# Side-chain swaps in a minibinder against GrpE

The target was protein GrpE from Ligilactobacillus equi.

Target sequence: MTDKYYRAEAEMANMTKRMKKEQEQILKYQGQDLIKEILPSLDNLNRALEIEVDDEASVQLKKGVEMVASGVENALKNHHVEKIASLGEKFDPTKHQAVQSVPVEDGQEADTIVQVFQDGYMLKDRVLRPAMVVVAQ

Starting binder: DDEEFFDDILRQLLARVAPAIEFLKSKAKSSDDDDDKKIRRLFKIVATDAIDILKKLASRTDDDDMRRVVEKLERLANQ

All structures and binding effects described here were computed, and none were measured.

## Along the binder's two contact helices

The first step, L13Q, ranked worse than the starting design, which remained the template for further swaps. Leu13, in binder helix 1, had rested against target Gly71 and Val72. With glutamine, no reliable complex emerged, perhaps because a polar amide suited this nonpolar patch poorly.

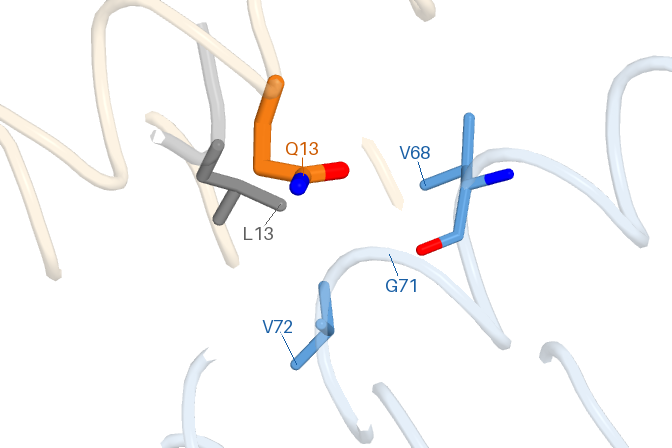
L13Q near target Val68, Gly71 and Val72, with the old side chain gray, the new one orange and the target's residues blue. The close-ups each come from a single predicted structure, whose polar contacts are dashed; the discussion ignores those that don't recur across predictions.

L57E, in helix 2, was predicted to weaken binding. The leucine had touched target Ile38, whereas the glutamate variant could not be docked with confidence. Placing a charge against that hydrocarbon side chain was probably costly.

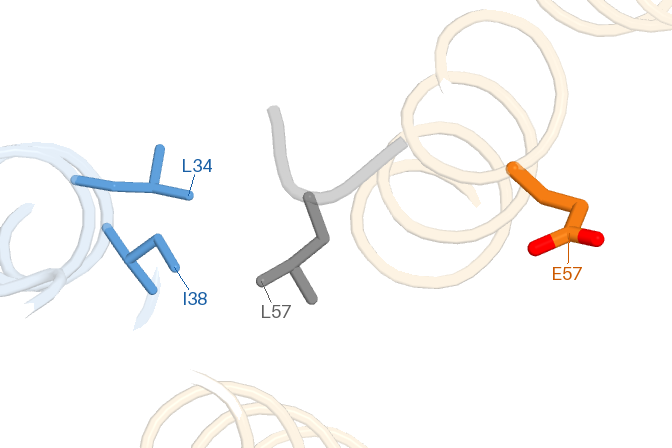
L57E beside target Leu34 and Ile38.

Pairing R16Y with A28L left the ranking about the same, and neither swap was kept. Binder Arg16 had only grazed target Gly71, while tyrosine lay against both Gly71 and Met67, to no evident benefit. Binder position 28 made no consistent contact with either side chain.

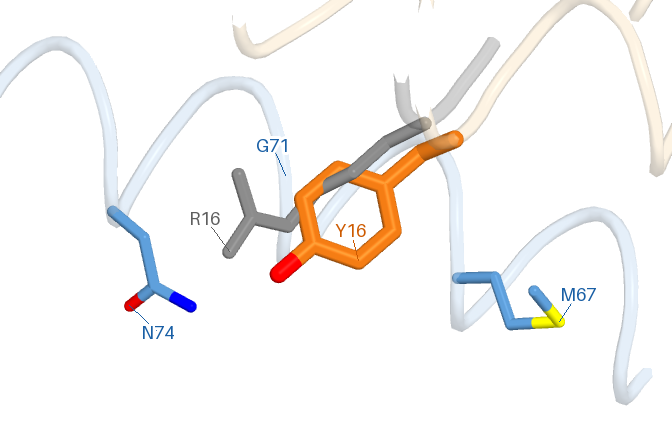
R16Y with target Met67, Gly71 and Asn74.

D2Y underperformed in silico. Asp2, near the binder's N-terminus, had merely brushed target Gln30 and Gly31, and the tyrosine variant had no dependable pose. Such faint contacts did not explain the loss.

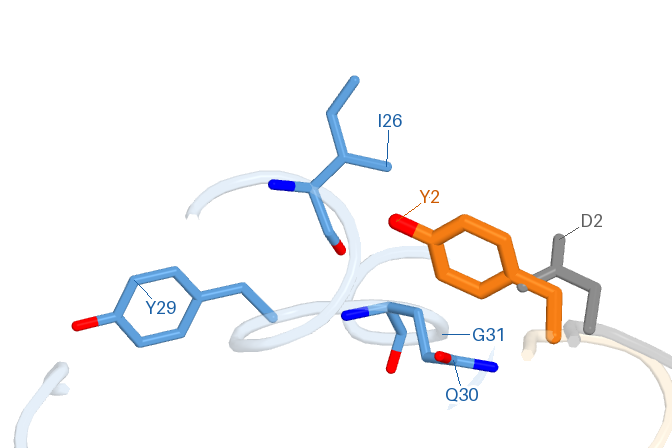
D2Y near target Tyr29, Gln30 and Gly31.

The next step, V46N, was computed to be unfavorable. Val46 in helix 2 had met target Val65, and asparagine left the binder's placement uncertain. An amide there may have shed water without finding a hydrogen-bond partner.

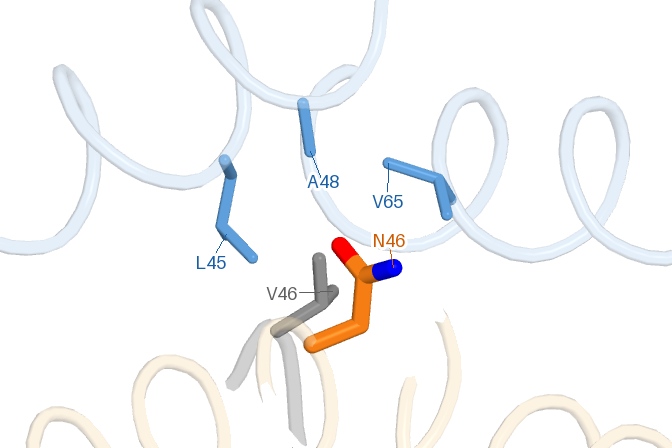
V46N among target Leu45, Ala48 and Val65.

F23H made little difference to predicted binding and was not retained. The phenylalanine in helix 1 had leaned on target Gln60, which the smaller, more polar histidine scarcely reached. That contact apparently mattered little.

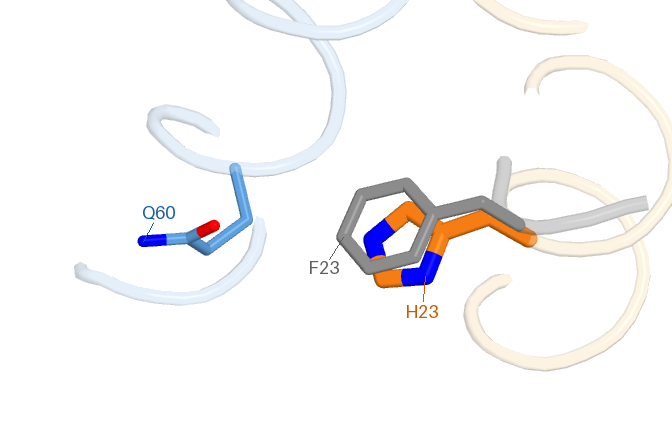
F23H next to target Gln60.

Together, D2N and I9K ranked worse. Binder Asp2 had skimmed target Gln30 and Gly31, and binder Ile9 had sat against target His79, but the double variant gave no trustworthy pose. Lysine in a hydrophobic position was a plausible cause, although the swaps were not separated.

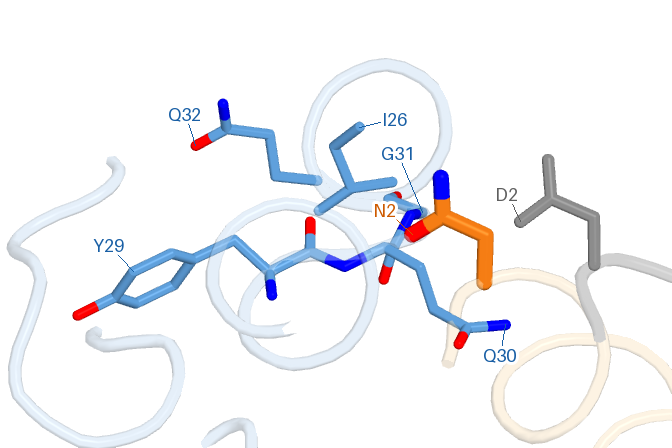
D2N near target Gln30, Gly31 and Gln32.

The combination of A20V and L24M was predicted to boost binding and became the template. In helix 1, valine settled against target Gly64, which alanine had hardly touched, and methionine kept leucine's contact with target Leu61. Elsewhere, binder Ile9 gained target Ala75, while binder Asp8 lost its hydrogen bond to target His79. Fuller packing over the glycine may have helped, but neither swap could be credited alone.

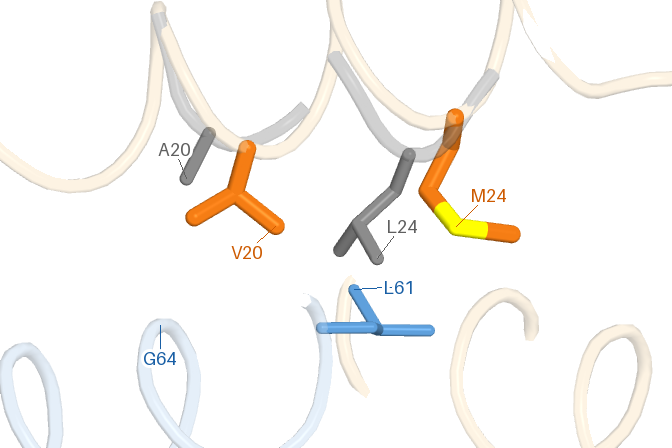
L24M and A20V facing target Leu61 and Gly64.

R41I with D49T, both in helix 2, underperformed the new template in silico. Arginine had lain against target Ile51, a contact isoleucine did not hold. Threonine still touched target Ser41 and Leu45 but lost aspartate's packing and hydrogen bond with target Asn44. Either loss could have been responsible.

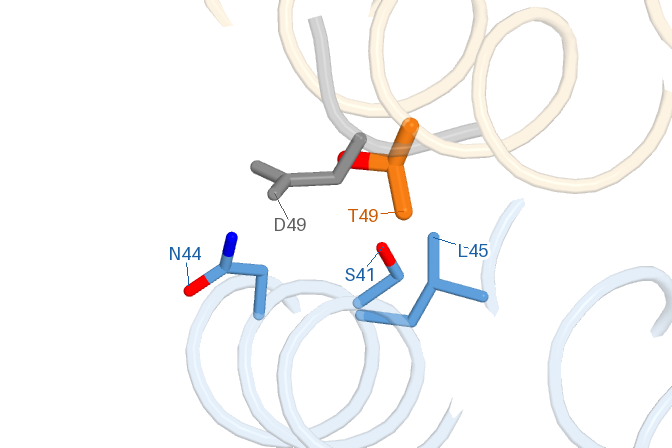
D49T with target Ser41, Asn44 and Leu45.

## The N-terminal end of helix 1 and the polar margins

I9L ranked far better and was carried forward. Isoleucine had packed against target Ala75, yet leucine only brushed Ala75, Gly71 and Val72, so its own contacts did not account for the gain. Binder Phe5, however, now reached target Leu76, and binder Lys38 formed a salt bridge with target Asp54. Leucine, which favors helices and branches farther from the backbone, may have let the binder seat more comfortably.

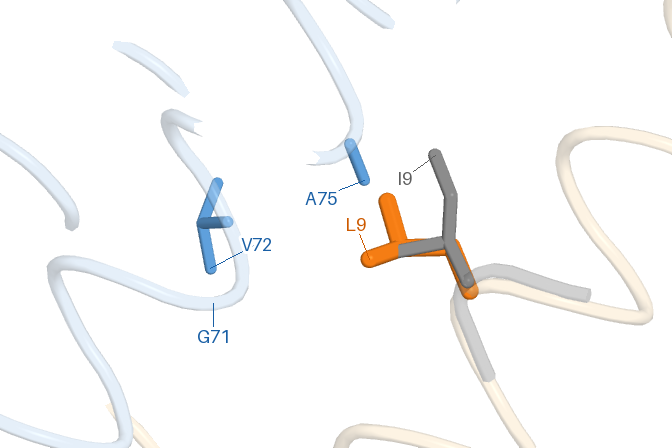
I9L opposite target Gly71, Val72 and Ala75.

F6Y plus D35N was predicted to diminish binding. Binder Phe6 had covered target Gly31, Leu34 and Ile35; tyrosine hydrogen-bonded to the Gly31 backbone but lost Ile35. In the binder's loop, asparagine removed a like-charge pairing with target Asp54 and Asp55, yet the salt bridge from binder Lys38 to Asp54 also disappeared. The losses seemed to outweigh the gains, with neither swap singled out.

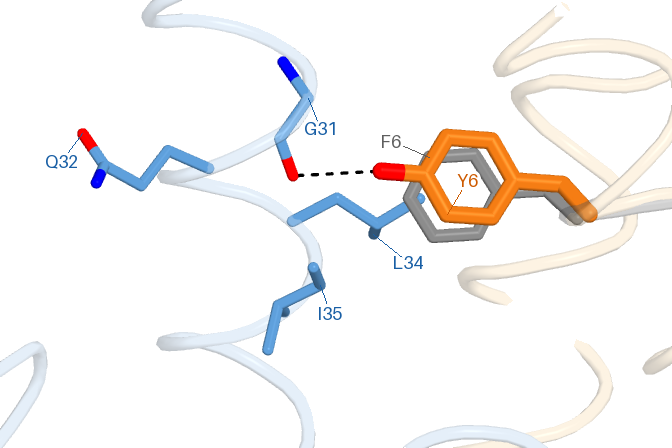
F6Y beside target Gly31, Leu34 and Ile35.

With R16L, the design ranked far worse. In this template, binder Arg16 hydrogen-bonded to the backbone of target Met67 and lay against target Val68. Leucine barely reached Met67 and Gly71, and binder Asp2, Phe5 and Phe6 each lost a contact. Since tyrosine had been tolerated in the starting design, the position may have needed reach more than charge.

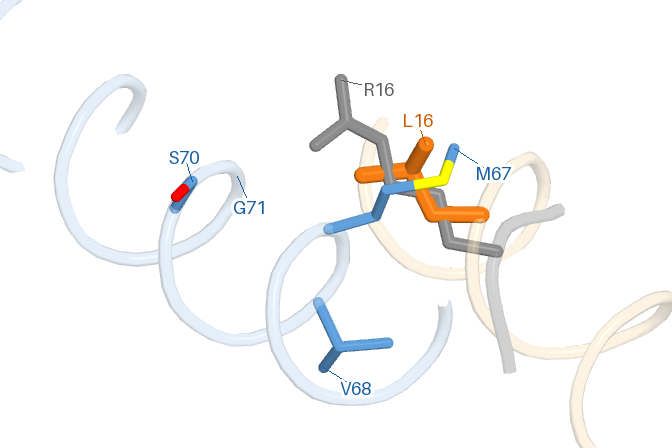
R16L near target Met67, Val68 and Gly71.

R60M, in helix 2, was computed to be unfavorable. Methionine preserved arginine's packing against target Leu34 but could not replace its salt bridge with target Glu37. The positive charge therefore seemed useful at this margin.

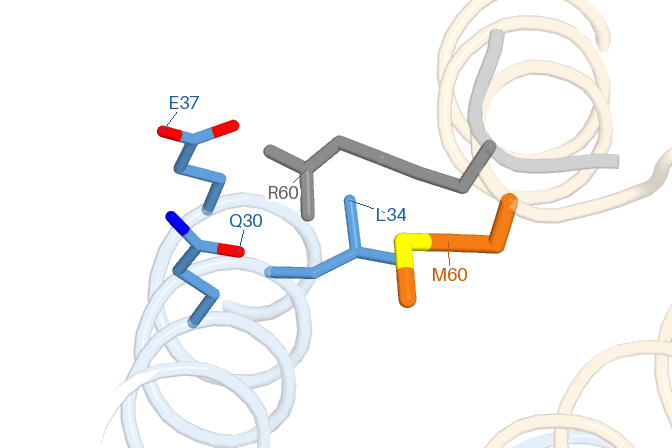
R60M with target Gln30, Leu34 and Glu37.

## Helix 1 and the surface around target Leu61

V17D was predicted to weaken binding severely. Binder Val17 had been seated against target Val68, and the aspartate variant found no convincing pose. A short, charged side chain was probably hard to bury there, and aspartate is also a poor helix former.

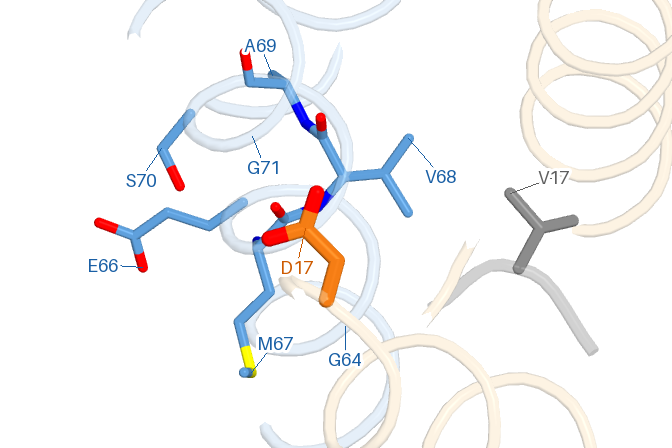
V17D facing target Gly64, Met67 and Val68.

V20L outperformed the template in silico and replaced it. Where valine had packed only against target Gly64, leucine spanned target Leu61, Gly64 and Val65. Binder Phe43 also gained Leu61, and binder Leu42 gained target Ser58. Glycine has no side chain, so it likely left a hollow that the longer leucine filled more completely.

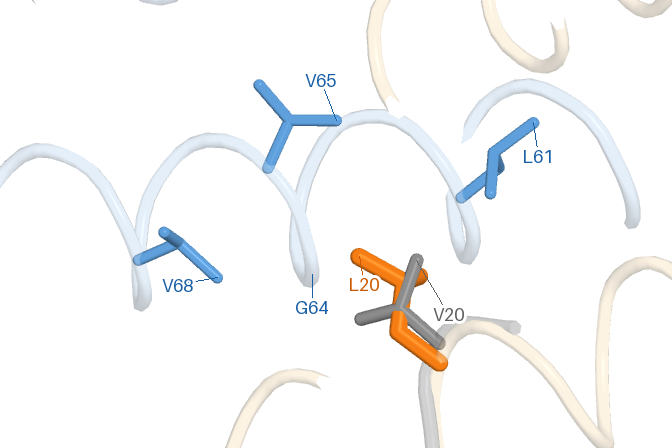
V20L among target Leu61, Gly64, Val65 and Val68.

D8S with K27V ranked level with the template and was set aside. Neither aspartate nor serine at binder position 8 held a stable contact, and valine at binder position 27 touched target Ala57 as lysine had. Neither charge appeared essential.

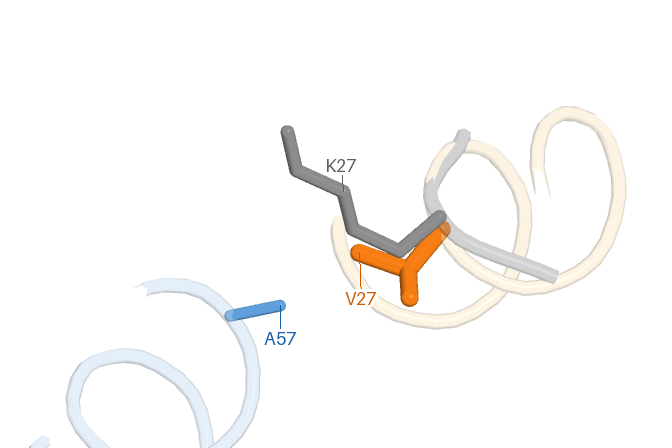
K27V next to target Ala57.

For F5R, the computed effect was strongly unfavorable. The ring of binder Phe5 had covered target Ala75, Leu76 and His79. Arginine stayed against His79 and made hydrogen bonds with it, but gave up the other two residues, and binder Asp2 lost its own bond to His79. The new polar contacts apparently could not make up for the nonpolar ones.

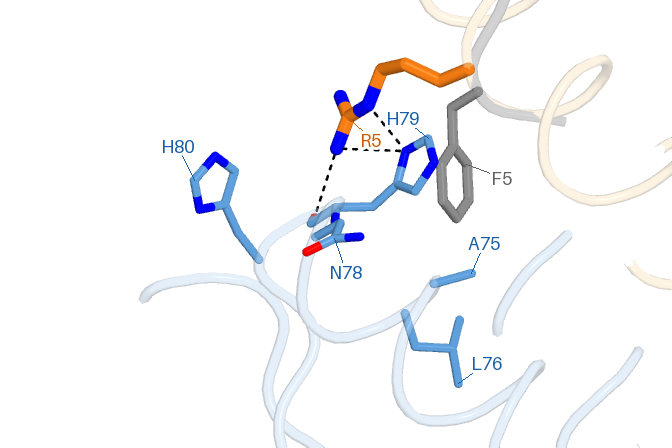
F5R near target Ala75, Leu76 and His79.

I39H, in helix 2, was computed to be roughly neutral and was not adopted. Histidine kept isoleucine's contact with target Ala57, added target Leu61 and hydrogen-bonded to target Ser58. Meanwhile, binder Leu20 lost target Val65 and binder Phe43 lost Leu61, so the changes may have canceled out.

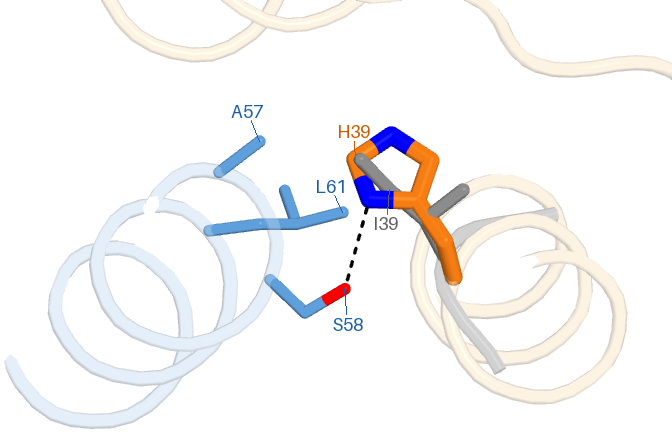
I39H with target Ala57, Ser58 and Leu61.

## The interface as a whole

The best design carried I9L, A20L (by way of valine) and L24M. It ranked far better than the start, and its interface was predicted with confidence.

Final binder: DDEEFFDDLLRQLLARVAPLIEFMKSKAKSSDDDDDKKIRRLFKIVATDAIDILKKLASRTDDDDMRRVVEKLERLANQ

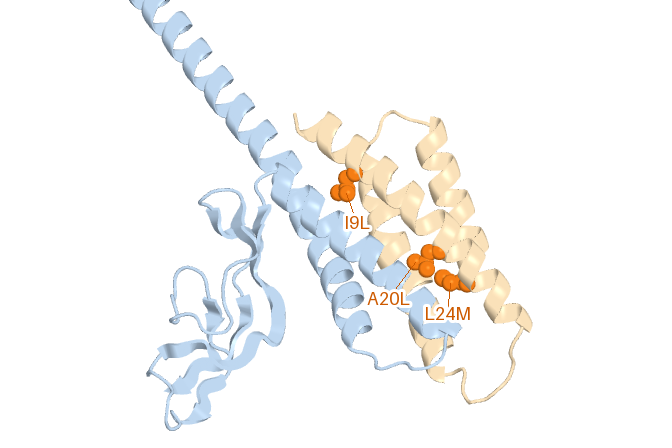
The final complex, with the target pale blue, the binder pale orange and side chains that differ from the start as orange spheres.

The predictions favored a hydrophobic strip along binder helix 1: Phe5 over target Ala75, Leu76 and His79, Leu13 against target Val72, Val17 against target Val68, and Leu20 across target Leu61, Gly64 and Val65. Leucine was much preferred to isoleucine at binder position 9, despite little direct contact. In helix 2, binder Val46 and Leu57 were best left nonpolar.

Around that strip, the predictions favored long side chains able to reach polar partners, namely binder Arg16 toward the backbone of target Met67 and binder Arg60 near target Glu37. Support for keeping binder Phe6, Arg41 and Asp49 came only from paired swaps, as did that for Met24. Binder positions 8, 23, 27, 28 and 39 tolerated the replacements tried.

The swaps to avoid, on these predictions, were those that put charges or amides into the nonpolar core, shortened binder Arg16, removed the charge of Arg60 or placed tyrosine at binder position 2. An added hydrogen bond brought no predicted gain when hydrophobic packing was lost along with it.